# Questions at the Surface of ThiS: A Nanobody Examined One Mutant at a Time

The target is thiamine biosynthesis protein ThiS from Pseudoalteromonas, numbered along the chain shown: MNILINSQQHKVKESAFLADVLKDFSQSKNIKASFAVALNSQFVAKGNYATTVLNAGDKIDIMSPIAGG

The starting nanobody, likewise numbered sequentially, and the first template (the best design so far): QVQLVESGGGLVQAGGSLRLSCAASGSTSLIEIAGWYRQAPGKERELVAAIDFDDGILYYADSVKGRFTISRDNAKNTVYLQMNSLKPEDTAVYYCAALLYYSRRTYWGQGTQVTVSS

Folding the sequences together gives this model.
Amino acid sequence: MNILINSQQHKVKESAFLADVLKDFSQSKNIKASFAVALNSQFVAKGNYATTVLNAGDKIDIMSPIAGG
Amino acid sequence: QVQLVESGGGLVQAGGSLRLSCAASGSTSLIEIAGWYRQAPGKERELVAAIDFDDGILYYADSVKGRFTISRDNAKNTVYLQMNSLKPEDTAVYYCAALLYYSRRTYWGQGTQVTVSS
Repeated sequence: MNILINSQQHKVKESAFLADVLKDFSQSKNIKASFAVALNSQFVAKGNYATTVLNAGDKIDIMSPIAGG
Repeated sequence: QVQLVESGGGLVQAGGSLRLSCAASGSTSLIEIAGWYRQAPGKERELVAAIDFDDGILYYADSVKGRFTISRDNAKNTVYLQMNSLKPEDTAVYYCAALLYYSRRTYWGQGTQVTVSS
């Protein structure tokens, strides 16, 4: 299924969890820090990443922290 | 539940600065994360900046890094967005938003208009 991550289309498994998408994003960007995440313009608590199931067409906004702000 | 009230929007020339305020009331001790979204006419609402209330870590969208600074005044239950080096593409309604620790719901303010003229 196709989802949007930071306005870019990504292909993921059907019924993927948000936590899995964030893990892949973290690894591809070599980022170990936590994220601020919105799903369809709603904040998602960190404790809910592992239980949030994604659907086709979902929009995910991922923001990584700024080091040395 | 919380109530959020934005202020500080207005008209400014490109290169100028504005400071937005978001005053929170109600169950403010339960806020896990708060931040700012913006929505330009005909576009989807986008997350601009956020602050994690547990560890104080700041987050920014790439389009505003180095120009916008989010901050918090714990004593006043207020979140600020300092917007510097403003560009016409920053023109939008800016919404304060918060997530409470036990909630799956984002709480929203009514929005404040920011208009950047060239």

Each structure and each effect described here is computed by a predictive model, and no experiment has confirmed any of them.

## 1. T106N

What happens when the threonine at position 106, in the binder's CDR3, becomes asparagine, a residue with an amide side chain? The predicted effect is positive, and the mutant becomes the template. T106 touches target Q42 and hydrogen-bonds to it through both backbone and side chain, while its side chain also bonds to the backbone of target F43. N106 gives up the bonds to Q42 but keeps the one to F43's backbone, and now lies against F43 as well. Elsewhere, binder R104 gains a hydrogen bond to target T51, and binder Y37 gains one to F43's backbone. The gain may come from this wider set of contacts, since N106 itself makes fewer hydrogen bonds than T106 did.

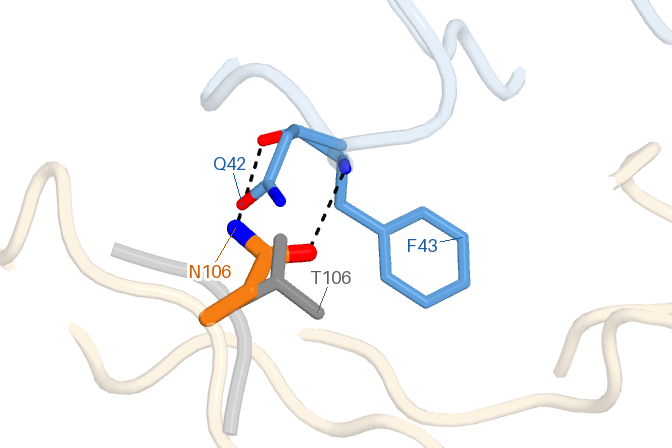
Close-up of T106N, with the old side chain in gray, the new one in orange and target residues Q42 and F43 in blue. Throughout, dashed lines are the polar contacts of just the one model drawn; a bond that most other predictions lack is treated as absent in the text.

## 2. I57Y

In CDR2, can an aromatic tyrosine take the place of the aliphatic isoleucine at position 57? The mutant scores below the template, which stays as it was. I57 rests against target P65. Y57 keeps that contact and adds one with target A67, so by a simple count of neighbors it should do no harm. The contacts do not explain the predicted loss. More surface touched is not always a better interface.

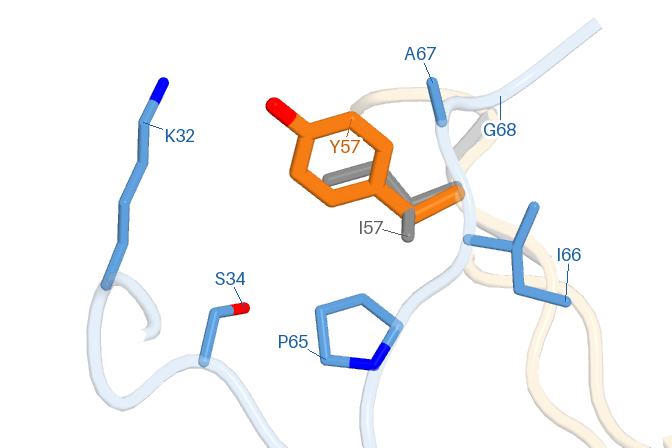
Close-up of I57Y beside target residues P65, I66 and A67.

## 3. E32D and A34F

Two substitutions now arrive together in CDR1: what do a shorter acid at position 32 and a large aromatic ring at position 34 do? Predicted affinity falls, and the template is kept. E32 lies against target A45, but D32, one carbon shorter, only grazes it. At position 34, the alanine has marginal contact with target F43, and the much larger phenylalanine does no better. The shorter reach of D32 may contribute, but the pair was tried only as a pair, so the loss cannot be assigned to either.

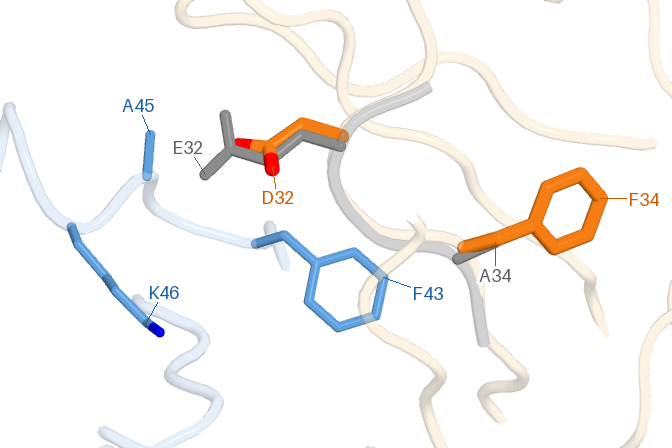
Close-up of E32D and A34F near target residues F43, A45 and K46.

## 4. G56L

What if the glycine at position 56, in CDR2, becomes a leucine, trading no side chain for a bulky, greasy one? The predicted effect is strongly negative, and the template stands. G56 makes no lasting contact with the target, so no direct interaction is being removed. With L56, the model can no longer place the binder confidently, which means there are no new contacts to interpret. The added bulk may be disruptive here, though the contacts alone cannot show how.

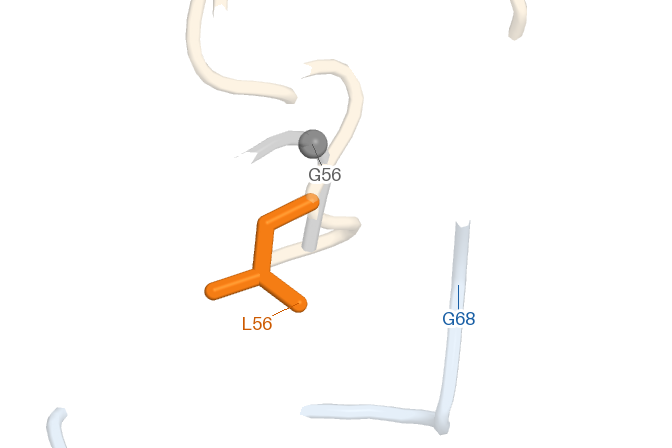
Close-up of G56L, with the mutant laid onto the template's pose near target residue G68.

## 5. A50Y

Also in CDR2, how does the interface respond when the small alanine at position 50 becomes a tyrosine? Predicted affinity is far lower, and the template is unchanged. A50 sits directly against target F43, a residue that several parts of the binder share. Once Y50 is introduced, the confident placement is lost. A likely reason is size: a spot filled by alanine may have no room for a large ring.

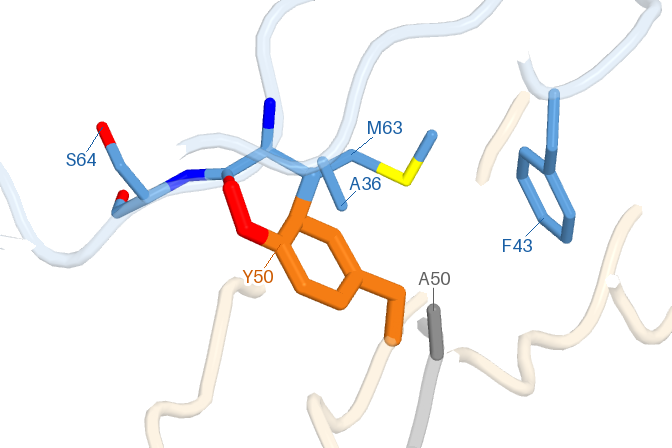
Close-up of A50Y among target residues A36, F43, M63 and S64.

## 6. Y59I

Position 59, near the end of CDR2, holds a tyrosine; can isoleucine, greasy but neither aromatic nor able to hydrogen-bond through its side chain, stand in for it? The mutant scores far below the template, so Y59 remains. Y59 is the busiest residue in the interface. It touches target F35, A36, M63, S64 and P65 and hydrogen-bonds to target S34. With I59, the model finds no dependable pose. Isoleucine offers neither ring nor hydroxyl, and the loss of both probably matters.

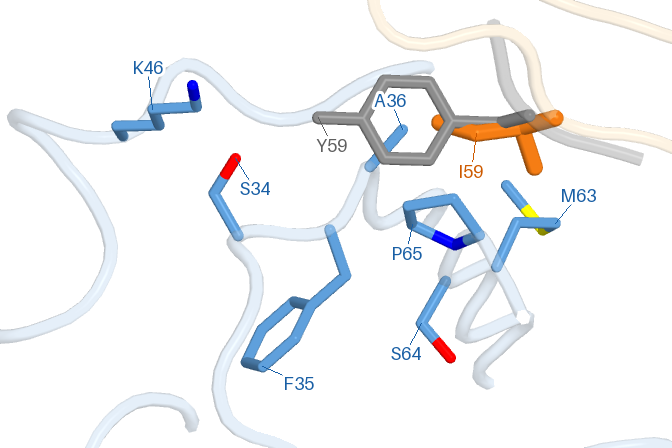
Close-up of Y59I among target residues S34, F35, A36, M63, S64 and P65.

## 7. Y59Q

If isoleucine lacks polarity, does glutamine, which can hydrogen-bond but has no ring, serve better at position 59? The result is a predicted loss against the template, though a smaller one than with isoleucine. Q59 still touches the same five target residues, F35, A36, M63, S64 and P65, but its bond to target S34 is gone. Binder D55 picks up a bond to S34 instead, while binder R45 loses its backbone hydrogen bond to target K59. Since Q59 keeps the neighbors of Y59, the missing aromatic surface is a plausible part of the cost.

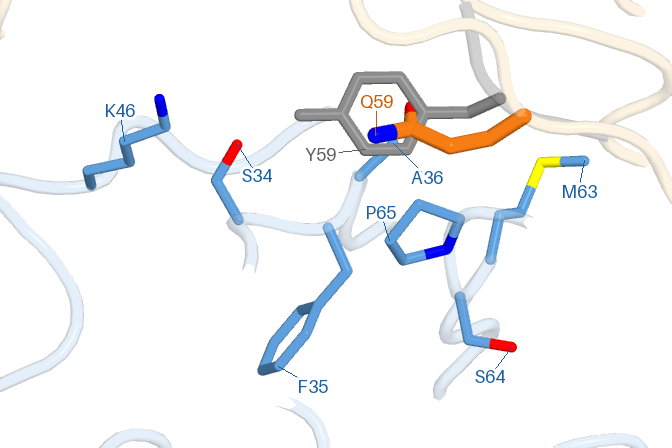
Close-up of Y59Q among target residues S34, F35, A36, M63, S64 and P65.

## 8. G35V

What does a valine do at position 35, at the end of CDR1, where the template has a glycine? The predicted effect is negative, and the drop is large; the template carries on. G35 has only slight contact with target F43, so little direct interaction is at stake. Yet the V35 mutant has no pose the model trusts. The added side chain may simply be too big for its surroundings, an inference from size alone.

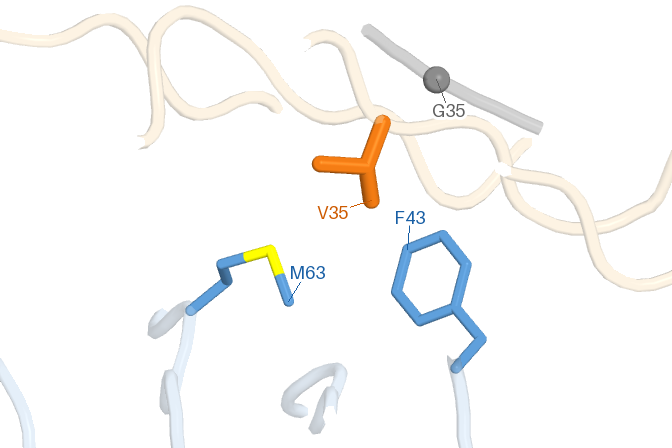
Close-up of G35V near target residues F43 and M63.

## 9. L99D

In CDR3, what follows when the leucine at position 99 is replaced by aspartate, similar in size but negatively charged? Predicted affinity falls sharply, and L99 is retained. The leucine lies against target F43, V44 and A45, a largely nonpolar group. The D99 mutant cannot be placed with confidence. Putting a charge among greasy neighbors, with no partner recorded for it, is a reasonable explanation.

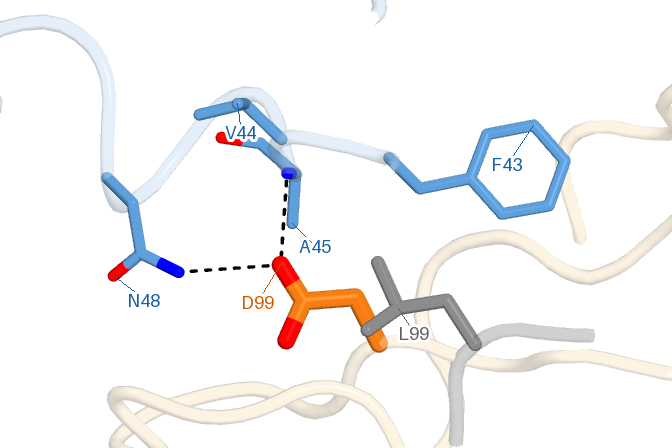
Close-up of L99D near target residues F43, V44 and A45.

## 10. G56D and R104P

Position 56 returns, this time with aspartate, alongside a proline for the arginine at position 104 in CDR3: what does the pair do? The mutant scores level with the template, which is therefore kept. D56, like G56, makes no lasting contact. R104 touches target N48 and hydrogen-bonds to target T51, and P104 loses both interactions. Meanwhile the side chain of binder R45 gains a hydrogen bond to the backbone of target S41, which may offset some of the loss. Whether one substitution helps and the other hurts cannot be told from the pair.

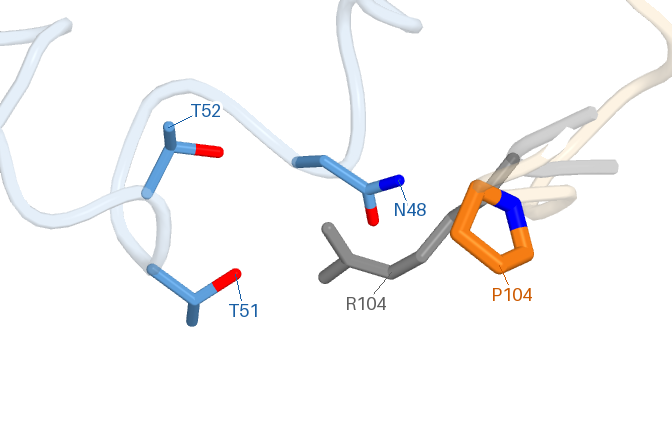
Close-up of R104P near target residues N48, T51 and T52.

## 11. D55E and L99Y

What if D55 in CDR2 becomes the longer acid glutamate while L99 in CDR3 becomes tyrosine? Predicted affinity is much lower, and the template holds its place. D55 only brushes target K46, whereas L99 rests against target F43, V44 and A45. Neither new residue can be judged by its contacts, because the confident pose disappears. Tyrosine is larger than leucine and carries a polar hydroxyl, so it may fit poorly at position 99, but D55E was present too and its share is unknown.

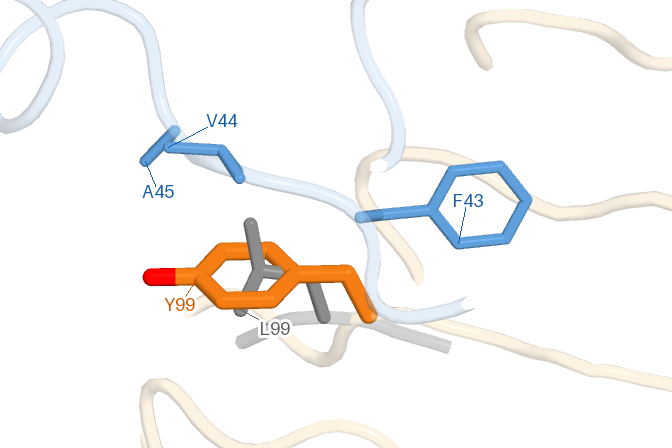
Close-up of L99Y near target residues F43, V44 and A45.

## 12. Y59N and R104K

Can asparagine replace Y59 if, at the same time, R104 becomes lysine, keeping its positive charge? The combination brings a predicted loss, and the template is not replaced. N59 still touches target A36, M63 and S64 but loses F35, P65 and the bond to S34. K104 barely reaches target N48 and no longer bonds to T51. New polar links do appear: binder D55 forms a salt bridge with target K46, and binder K65 hydrogen-bonds to target S64. They do not make up the difference. The smaller, ringless N59 is a likely contributor, though R104K shares the result.

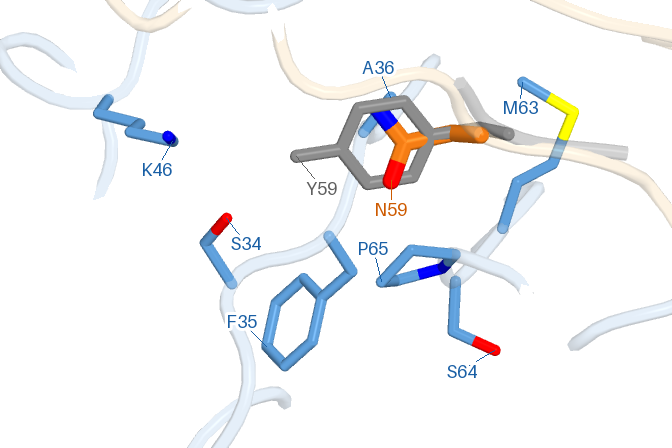
Close-up of Y59N among target residues S34, F35, A36, K46, M63, S64 and P65.

## 13. L99I and N106Y

Within CDR3, how does the template respond when L99 becomes isoleucine, its close relative, and N106 becomes tyrosine? The predicted effect is strongly negative, so both original residues stay. L99 touches target F43, V44 and A45, while N106 touches target Q42 and F43 and bonds to F43's backbone. The mutant has no reliable pose in which to look for replacements. Tyrosine is far bulkier than asparagine, which may be the greater disturbance, but the two substitutions are never separated.

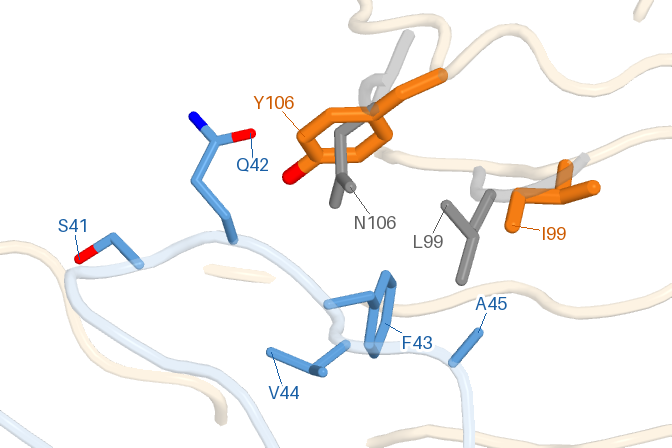
Close-up of N106Y and L99I, with the mutant laid onto the template's pose near target residues Q42, F43, V44 and A45.

## 14. Y59W

Does position 59 simply need an aromatic ring, in which case tryptophan might do? The mutant scores below the template, and Y59 stays. Of the tyrosine's many neighbors, W59 keeps only target M63. Binder D55 takes up a hydrogen bond to target S34, but binder Y37 loses its bond to the backbone of target F43. Aromaticity alone is evidently not enough in the model; tryptophan's larger size may prevent it from keeping the tyrosine's contacts.

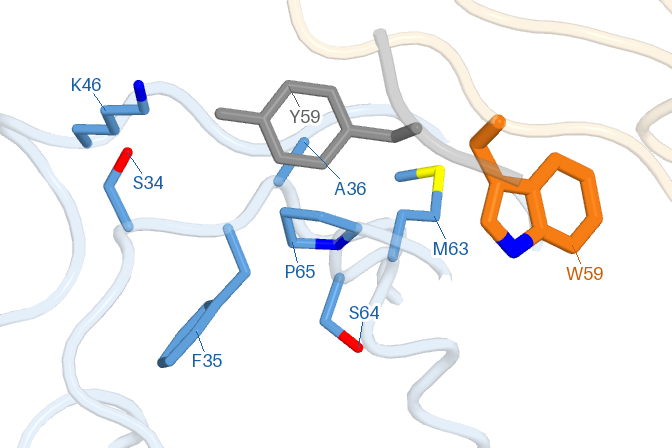
Close-up of Y59W among target residues S34, F35, A36, M63, S64 and P65.

## 15. L58W

One position earlier in CDR2, what does tryptophan do in place of L58? Predicted affinity falls, and the template remains. The leucine has light contact with target S64, P65 and I66, and W58 has no firmer hold, grazing only P65 and I66. Two salt bridges appear, from binder E44 to target K59 and from binder D55 to target K46. Against them, binder Y37 loses its contact with target A38 and its bond to F43's backbone, and binder R45 loses a backbone bond to target S41. Those losses near the center may outweigh the new charge pairs.

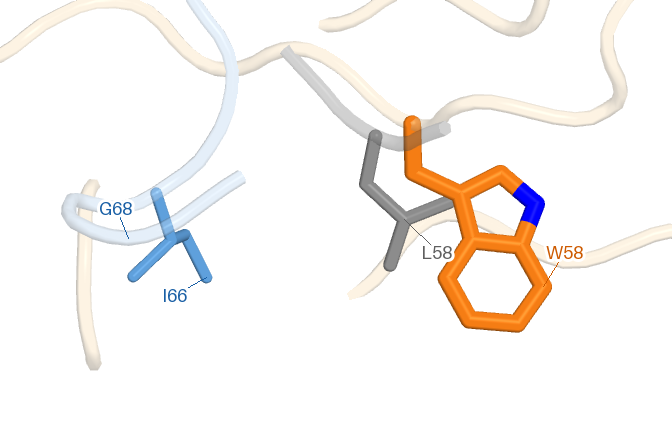
Close-up of L58W near target residues I66 and G68.

## 16. Y102G

What if the tyrosine at position 102, in CDR3, is cut back to glycine? The mutant scores above the template and takes over that role. Neither Y102 nor G102 makes lasting contact with the target, and no other contact is recorded as changing. The interface therefore does not account for the predicted gain. An effect on the loop itself is conceivable, but nothing here demonstrates one.

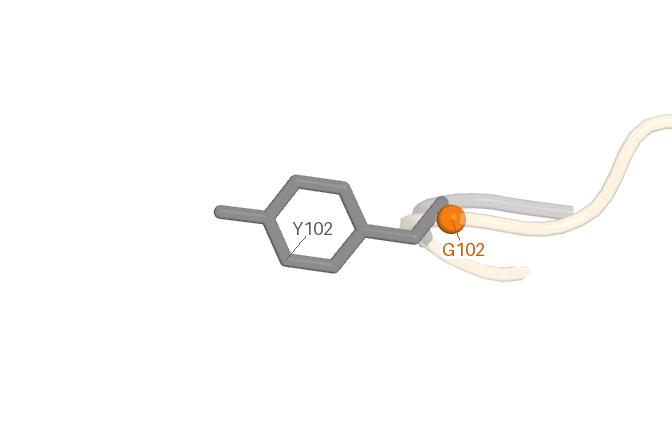
Close-up of Y102G, with no target residue close enough to be drawn.

## 17. Y59Q and R104S

Glutamine is back at position 59, now paired with a short serine in place of R104: how does this combination fare in the new template? The predicted effect is negative, and the template is retained. Q59 keeps all five neighbors of Y59 and even adds a side-chain hydrogen bond to the backbone of target A36. S104, much shorter than arginine, hardly meets target N48. The extra bond at position 59 does not rescue the score, which again suggests that the tyrosine's ring is valuable, though R104S may account for part of the loss.

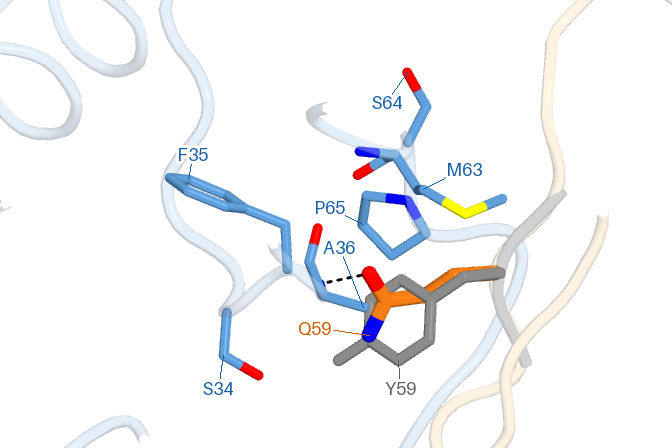
Close-up of Y59Q among target residues S34, F35, A36, M63, S64 and P65.

## 18. E32Q and R105I

What happens when two charges are removed at once, with E32 in CDR1 becoming glutamine and R105 in CDR3 becoming isoleucine? Predicted affinity rises, and this mutant becomes the template. Neither new side chain does much directly: Q32 grazes target A45, and I105 just meets target Q42. The clearer change is next door, where binder N106 gains a side-chain bond to the backbone of target S41 and a backbone bond to Q42. Some contacts also disappear, including that of binder A97 with target F43. The better-anchored N106 may explain the gain, but the two substitutions cannot be credited separately.

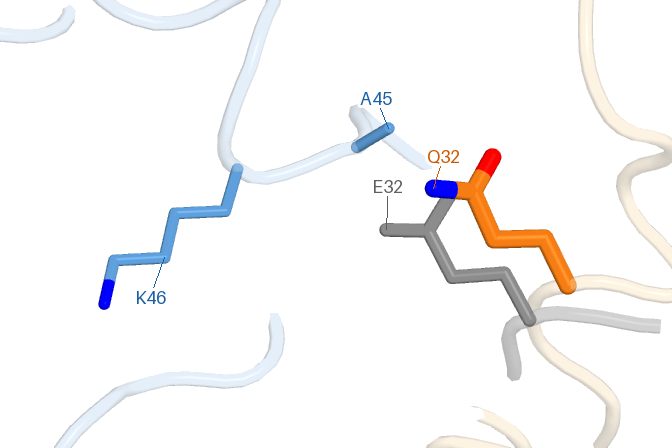
Close-up of E32Q near target residues A45 and K46.

## 19. G35D and L99G

Finally, what do an aspartate at position 35 and a glycine at position 99 do together? The mutant scores far below the template, which is left unchanged. G35 has only slight contact with target F43, while L99 lies against target F43 and A45. The confident pose is lost once more. Glycine has no side chain with which to replace leucine's greasy contact, and aspartate brings both bulk and charge to position 35. Either could be responsible.

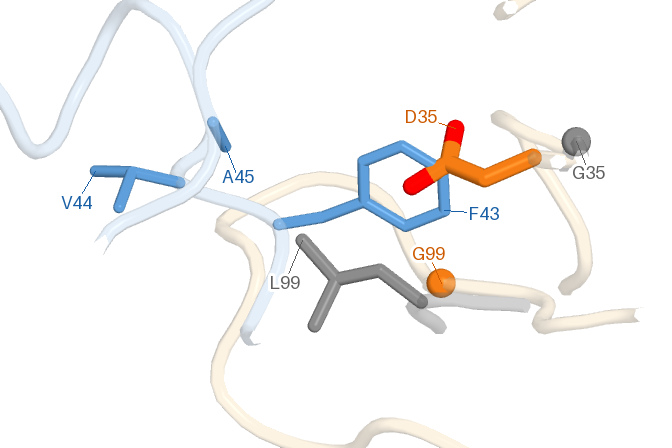
Close-up of L99G and G35D, with the mutant laid onto the template's pose near target residues F43, V44 and A45.

## What this target wants from a binder

The best design overall is the mutant from the eighteenth trial, which carries T106N, Y102G, E32Q and R105I and scores far above the starting nanobody: QVQLVESGGGLVQAGGSLRLSCAASGSTSLIQIAGWYRQAPGKERELVAAIDFDDGILYYADSVKGRFTISRDNAKNTVYLQMNSLKPEDTAVYYCAALLYGSRINYWGQGTQVTVSS

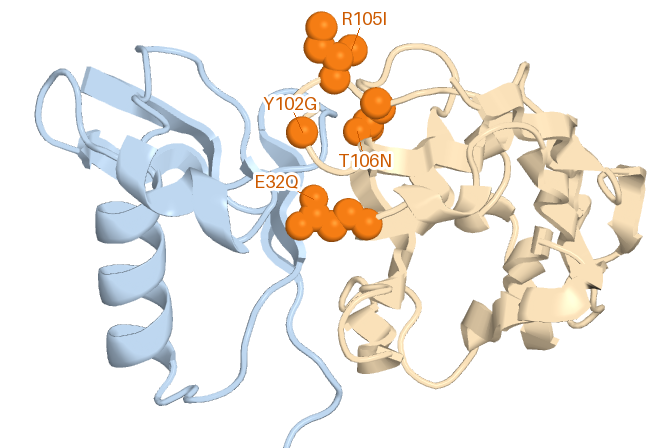
The whole final complex, with the target in pale blue, the binder in pale orange and the side chains that differ from the start as orange spheres.

The predictions center on target F43, a loop residue touched by binder I33, Y37, L47, A50, L99 and N106. Around it they favor a compact, mostly greasy surface. Position 50 appears to need a small residue, and tyrosine there is predicted to be very costly. Position 99 favors leucine: aspartate alone fails badly, and tyrosine, isoleucine and glycine fail in company with other substitutions. Glycine is favored at position 35, where valine alone is strongly negative.

On the other side of the site, position 59 favors tyrosine, which reaches target S34 through P65. Isoleucine, glutamine and tryptophan each score lower on their own, and asparagine does so alongside R104K. Neither a hydrogen-bonding group nor an aromatic ring is sufficient alone.

At position 106, asparagine is favored over threonine, and in the final model it bonds to target S41, Q42 and F43. Arginine at position 104 reaches target N48 and T51, yet its loss was tolerated when paired with G56D, so its importance is uncertain.

The predictions advise against bulk at position 56, where leucine does great harm, and against larger aromatics at positions 57 and 58. They also show that residues away from the contacts can matter, as Y102G does for reasons the interface does not reveal.